# Side-chain swaps in a minibinder against the KH-like domain of Der

The target is the KH-like domain of the GTPase Der from Pelotomaculum thermopropionicum.

Target sequence: MRISTPGLNALIREAVLRTPPPSDKGRRLKITYAVQGGIKPPKFVLFVNAPDLMHFSYLRYLENQIRAAFGFEGTPIRFVLRKKT

Starting binder sequence: GKEESLKLLKKMIKLLKKSEEAYEIAIQAVEIYESRGEKGVKEVEKMVDPILDILKQDGLKDLAKEVKKVFKKMLKAQ

A model of the two together, with the target as the first chain:
Amino acid sequence: MRISTPGLNALIREAVLRTPPPSDKGRRLKITYAVQGGIKPPKFVLFVNAPDLMHFSYLRYLENQIRAAFGFEGTPIRFVLRKKT
Amino acid sequence: GKEESLKLLKKMIKLLKKSEEAYEIAIQAVEIYESRGEKGVKEVEKMVDPILDILKQDGLKDLAKEVKKVFKKMLKAQ
């Protein structure tokens, strides 16, 4: 199953607004763009300012938001973090 | 035109078979352009940088240069 890229980015933007990622030593995780980079299993590539600022609990929150909006019930979801260049 | 731009996007997809993530993004770009045409061009343009970033980060810099050239031709064919 493929999610539209505009739909995915709108979902991520709204999720971040509702529950901002935690800051660490005055730095805040910023997710600049998201794309689906695979389908078996669904894989979401998140371009971020600093991958080391991502917490596993925040990835779980994003996963729950994606499942609520798009489904994937019973299917593992993968995240790949890449630094924005 | 649209037909030439689709040809160029499909050529790009063949070049990207070595990179699963870039290939999948390119498939989405083709689907957007096929369904939305000119209205989808801005979204397709936004997808170019992620593809190039993935290729460069994965050590495929020569392929990234070739893919960039194909995208430029596609955008000029609009």

All structures and effects on binding here are computed predictions, plausible but never measured.

## E21W and E43S

Assume the binder receives E21W and E43S. Is binding predicted to drop?

Yes, it is. E21, on binder helix 2, lies against target K43 and V45 and forms salt bridges with K43 and R82, while E43, on helix 3, touches target P6. Tryptophan cannot supply that negative charge, but this design cannot be placed reliably on the target, so the cause is uncertain. The starting binder remains the parent sequence.

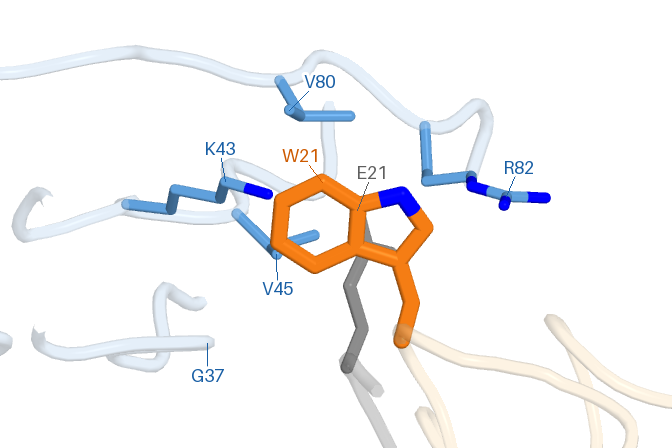
E21W near target K43, V45 and R82, with the old side chain gray, the new one orange and target residues blue. In every panel, a dashed line is a polar contact in that particular model; the discussion ignores those that don't recur across predictions.

## Q28N and I32E

Is it true that Q28N and I32E would impair recognition?

No, predicted recognition improves. On helix 2, the shorter N28 trades a hydrogen bond to target T5 for one to the backbone of target I3. E32 grazes target S4, T5 and P6, where isoleucine had no lasting contact, and binder I27 settles against target R2. Either swap could be responsible, and both enter the parent sequence.

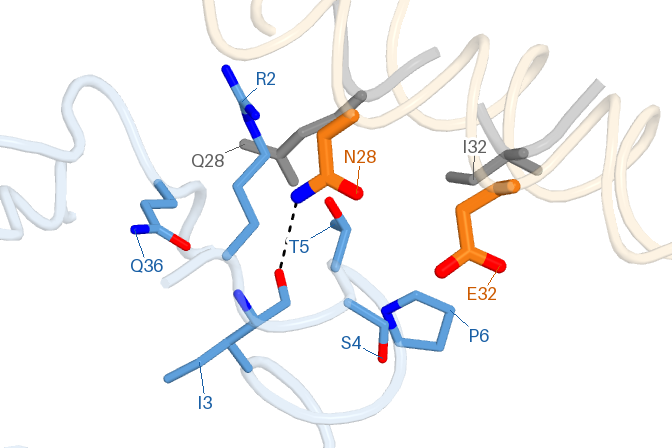
Q28N and I32E beside target R2 through P6.

## I13K and P50A

Can you say whether I13K with P50A raises binding?

It does, by a large predicted margin. Binder position 13, on helix 1, stays off the interface. On helix 3, P50 touched target Y33, V35 and F47. Alanine keeps both aromatic contacts, while binder E43 gains a hydrogen bond to Y33 and binder K46 leans on the same residue. Removing a proline may let the helix sit better, though that swap is not tested alone. Both swaps carry forward.

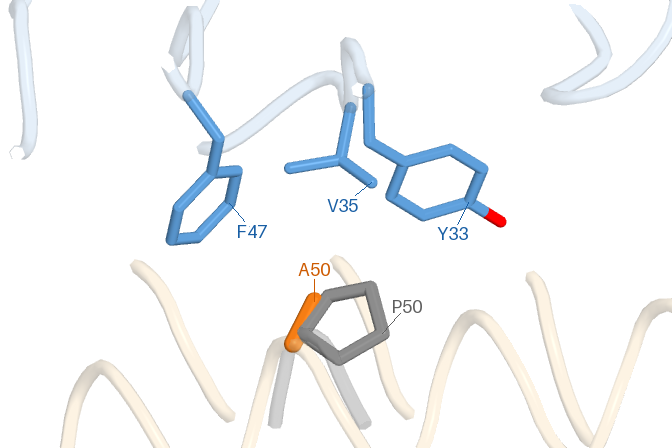
P50A facing target Y33, V35 and F47.

## S35K and L60N

Should S35K and L60N go into the parent sequence?

Yes, they are predicted to boost binding, and both are kept. Neither binder position 35, on helix 2, nor 60, in a loop, holds a contact with the target before or after, so the contacts leave this gain unexplained.

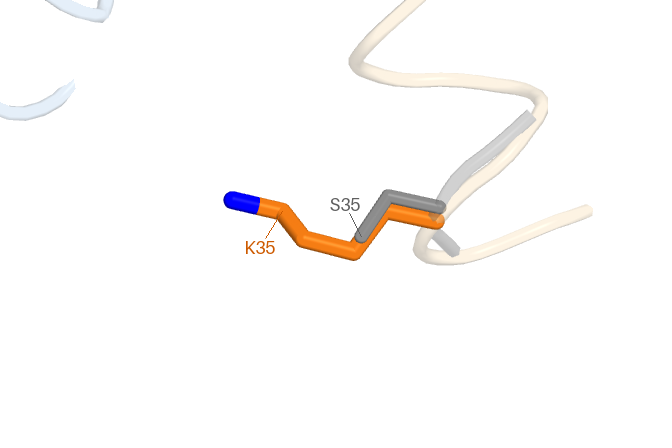
S35K, with no target residue near enough to draw.

## Y23R and A50Q

Suppose Y23R and A50Q are introduced. Is binding expected to fall?

Yes, it is predicted to fall sharply. Binder position 23 stays out of contact. Q50 still meets target Y33 and F47 and adds a hydrogen bond to target K84, but binder E21 loses its salt bridge to target K43. A longer, polar side chain may shift the binder at the expense of contacts elsewhere. Neither swap is kept.

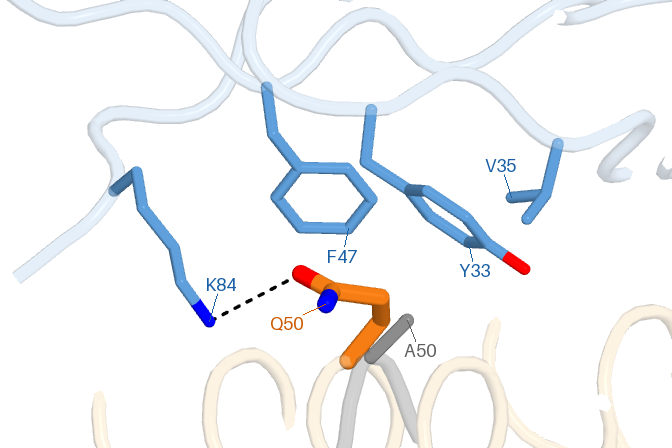
A50Q among target Y33, V35, F47 and K84.

## E24L and I27Y

E24L and I27Y would impair recognition: true or false?

True, modelled recognition suffers. On helix 2, L24 touches target R2 and Q36 through I39 but cannot form glutamate's salt bridge to R2. Y27 rests against that arginine as isoleucine did. Binder E31 picks up a bridge to R2, while binder E20 loses its own to target K43. Broader contact apparently does not replace the original charge pairing, and the parent sequence stands.

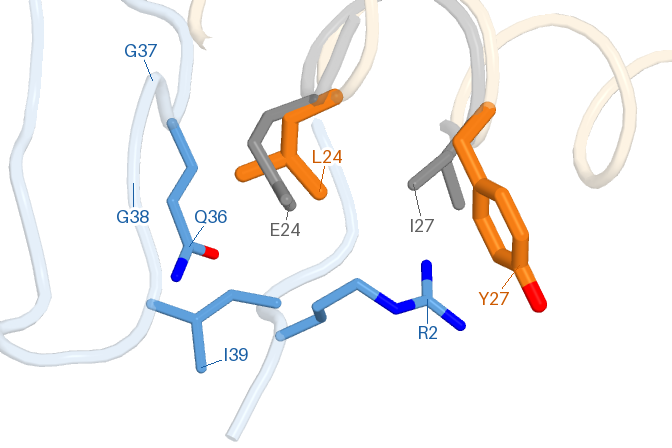
E24L and I27Y beside target R2 and Q36 through I39.

## V30Y and A50S

Does V30Y with A50S raise binding?

It doesn't; predicted binding declines. Binder position 30 engages the target in neither form, and S50 touches target Y33 and F47 as alanine did. A hydroxyl may suit this aromatic patch less well than a plain methyl group, though an indirect effect of the new tyrosine is possible. Both swaps are dropped.

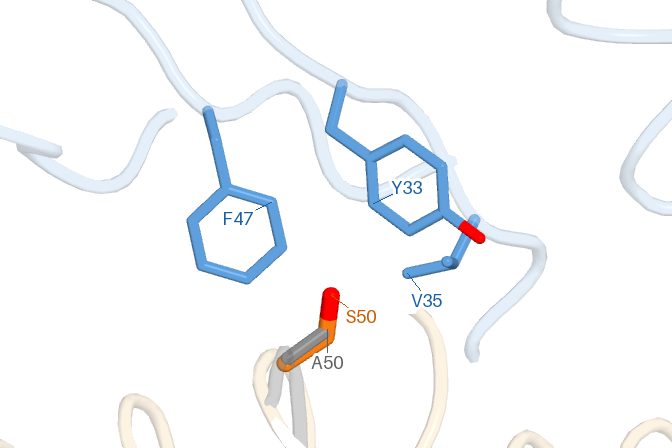
A50S facing target Y33, V35 and F47.

## D49W and D58Q

Do D49W and D58Q belong in the parent sequence?

No, they are predicted to undermine binding badly. These helix 3 aspartates form salt bridges, D49 with target K84 and D58 with target R82. W49 only brushes K84, and Q58 has no lasting partner. Removing acids opposite this basic surface is the likely cost, but their shares cannot be separated.

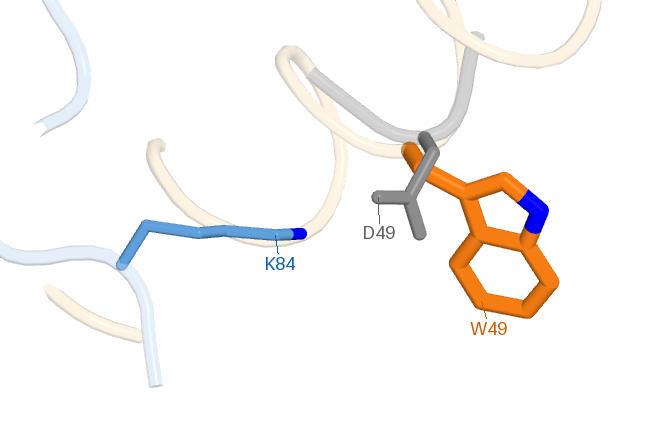
D49W next to target K84.

## E21K and I25Y

Assume E21K and I25Y are made together. Which way is binding predicted to move?

Steeply down. Lysine puts a positive charge where binder E21 paired with target K43 and R82, and tyrosine adds bulk where binder I25 met target V35. Repulsion and crowding are reasonable guesses, but no dependable bound arrangement emerges to check them against. The parent sequence is unchanged.

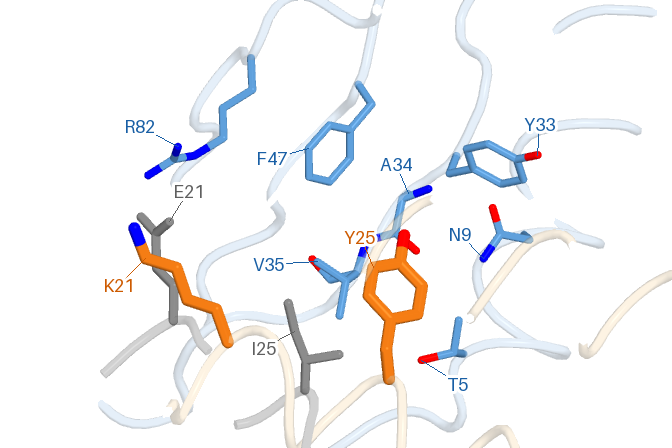
E21K and I25Y with target residues including Y33, V35, F47 and R82.

## E43S and M47Q

Is it fair to say that E43S and M47Q would impair recognition?

No, recognition is predicted to improve. On helix 3, Q47 keeps methionine's contact with target T5 and adds a hydrogen bond, as suits an amide beside a threonine. S43 gives up the hydrogen bond to target Y33 and only skims Y33 and P6. The new bond may outweigh that loss, and both swaps join the parent sequence.

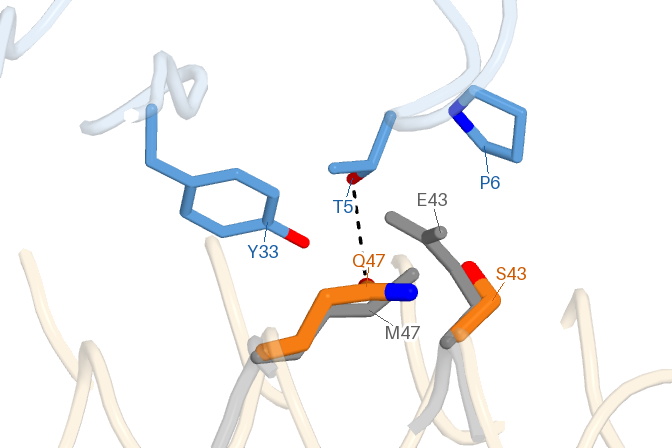
E43S and M47Q near target T5, P6 and Y33.

## I25L and A50L

Would you expect I25L with A50L to raise binding?

It doesn't; computed binding is far weaker. L25 still meets target V35, and L50 reaches target K84 as well as Y33 and F47. However, binder N28 loses its backbone partner, target I3, and binder E32 leaves target P6. Extra bulk at position 50 may displace the binder, although the reshaped side chain at 25 could contribute. Neither swap stays.

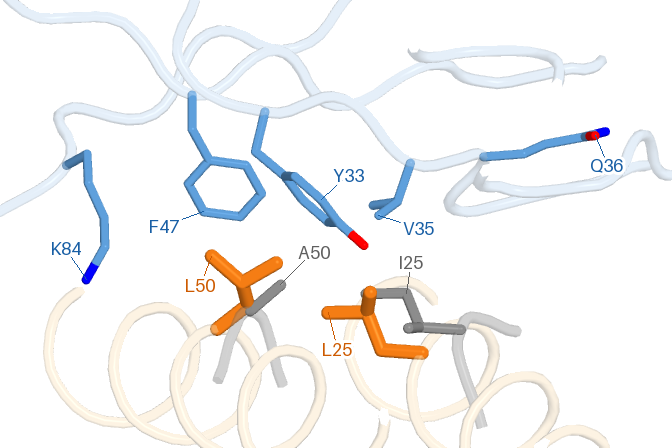
I25L and A50L against target Y33, V35, F47 and K84.

## E32I and Q47M

Should E32I and Q47M be adopted?

No, restoring these starting residues is predicted to weaken binding greatly. I32 loses glutamate's contact with target P6, and M47 gives up the hydrogen bond to target T5, only grazing T5 and V35. Binder E21 also parts from target K43. Polar side chains seem better suited to the area around target T5 and P6.

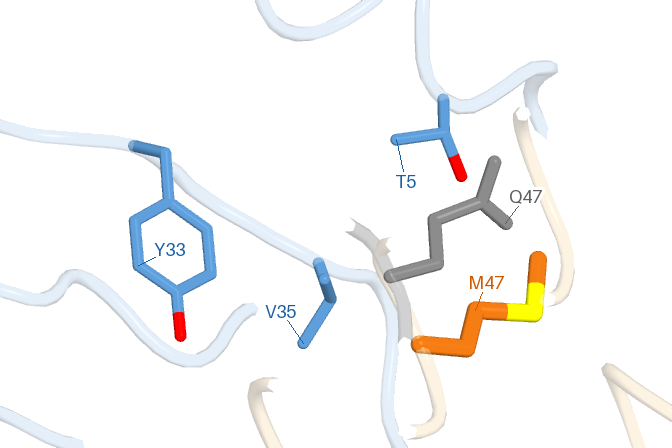
Q47M near target T5, Y33 and V35.

## Q47M and I54V

Suppose Q47M comes with I54V instead. Is binding predicted to drop?

Yes, it is. M47 touches target T5 without a hydrogen bond, and the shorter V54, on helix 3, keeps target R82 but no longer reaches target F47. Both designs that restore methionine fare worse, which supports glutamine without isolating its effect. The parent sequence keeps Q47 and I54.

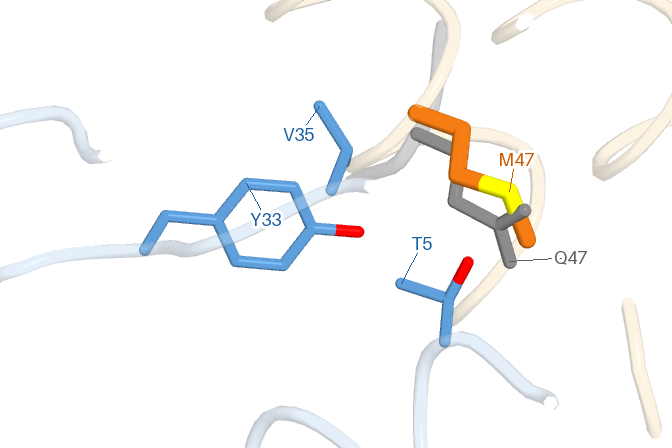
Q47M alongside target T5, Y33 and V35.

## E21D and A50V

E21D and A50V would impair recognition. True?

True, and the predicted loss is large. D21 keeps the salt bridge to target K43 but loses target R82 and V45, suggesting that reach matters as well as charge. V50 adds target V35 to its Y33 and F47 contacts, yet binder K46, D53 and I54 lose target Y33, K84 and F47, respectively. Either swap may do the damage, and both are discarded.

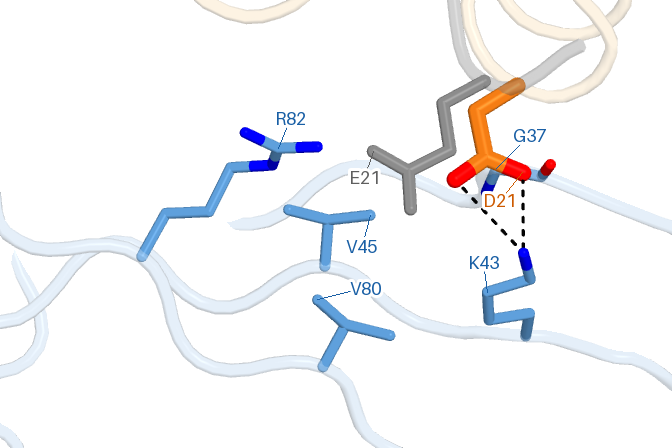
E21D near target G37, K43, V45 and R82.

## What this target wants from a binder

The best design carries I13K, Q28N, I32E, S35K, E43S, M47Q, P50A and L60N. It is predicted to bind far better than the start, with a confidently modelled interface.

Final sequence: GKEESLKLLKKMKKLLKKSEEAYEIAINAVEEYEKRGEKGVKSVEKQVDAILDILKQDGNKDLAKEVKKVFKKMLKAQ

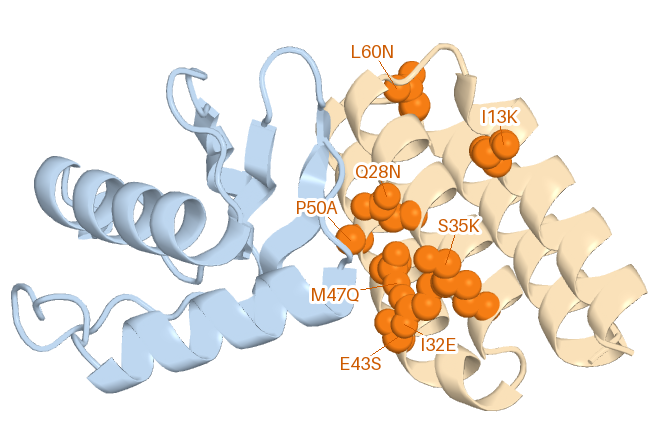
The final complex, with the target pale blue, the binder pale orange and changed side chains as orange spheres.

The predictions favor acids on binder helices 2 and 3 facing the target's basic residues: E21 with K43 and R82, E24 with R2, D53 with K84, and D58 with R82. They also favor amides that make hydrogen bonds: binder N28 to the target's I3 backbone and Q47 to T5, alongside the unchanged Q57 to R82 and the K83 backbone.

Against the target's strands, the preferred binder residues are nonpolar: I25 on V35, I54 on F47, and the small A50 on Y33 and F47. Designs with proline, serine or larger residues at 50 all fare worse, as do those that shorten E21, remove the charge at 21, 24 or 58, or return methionine to 47. Because the swaps come in pairs, each preference remains an inference.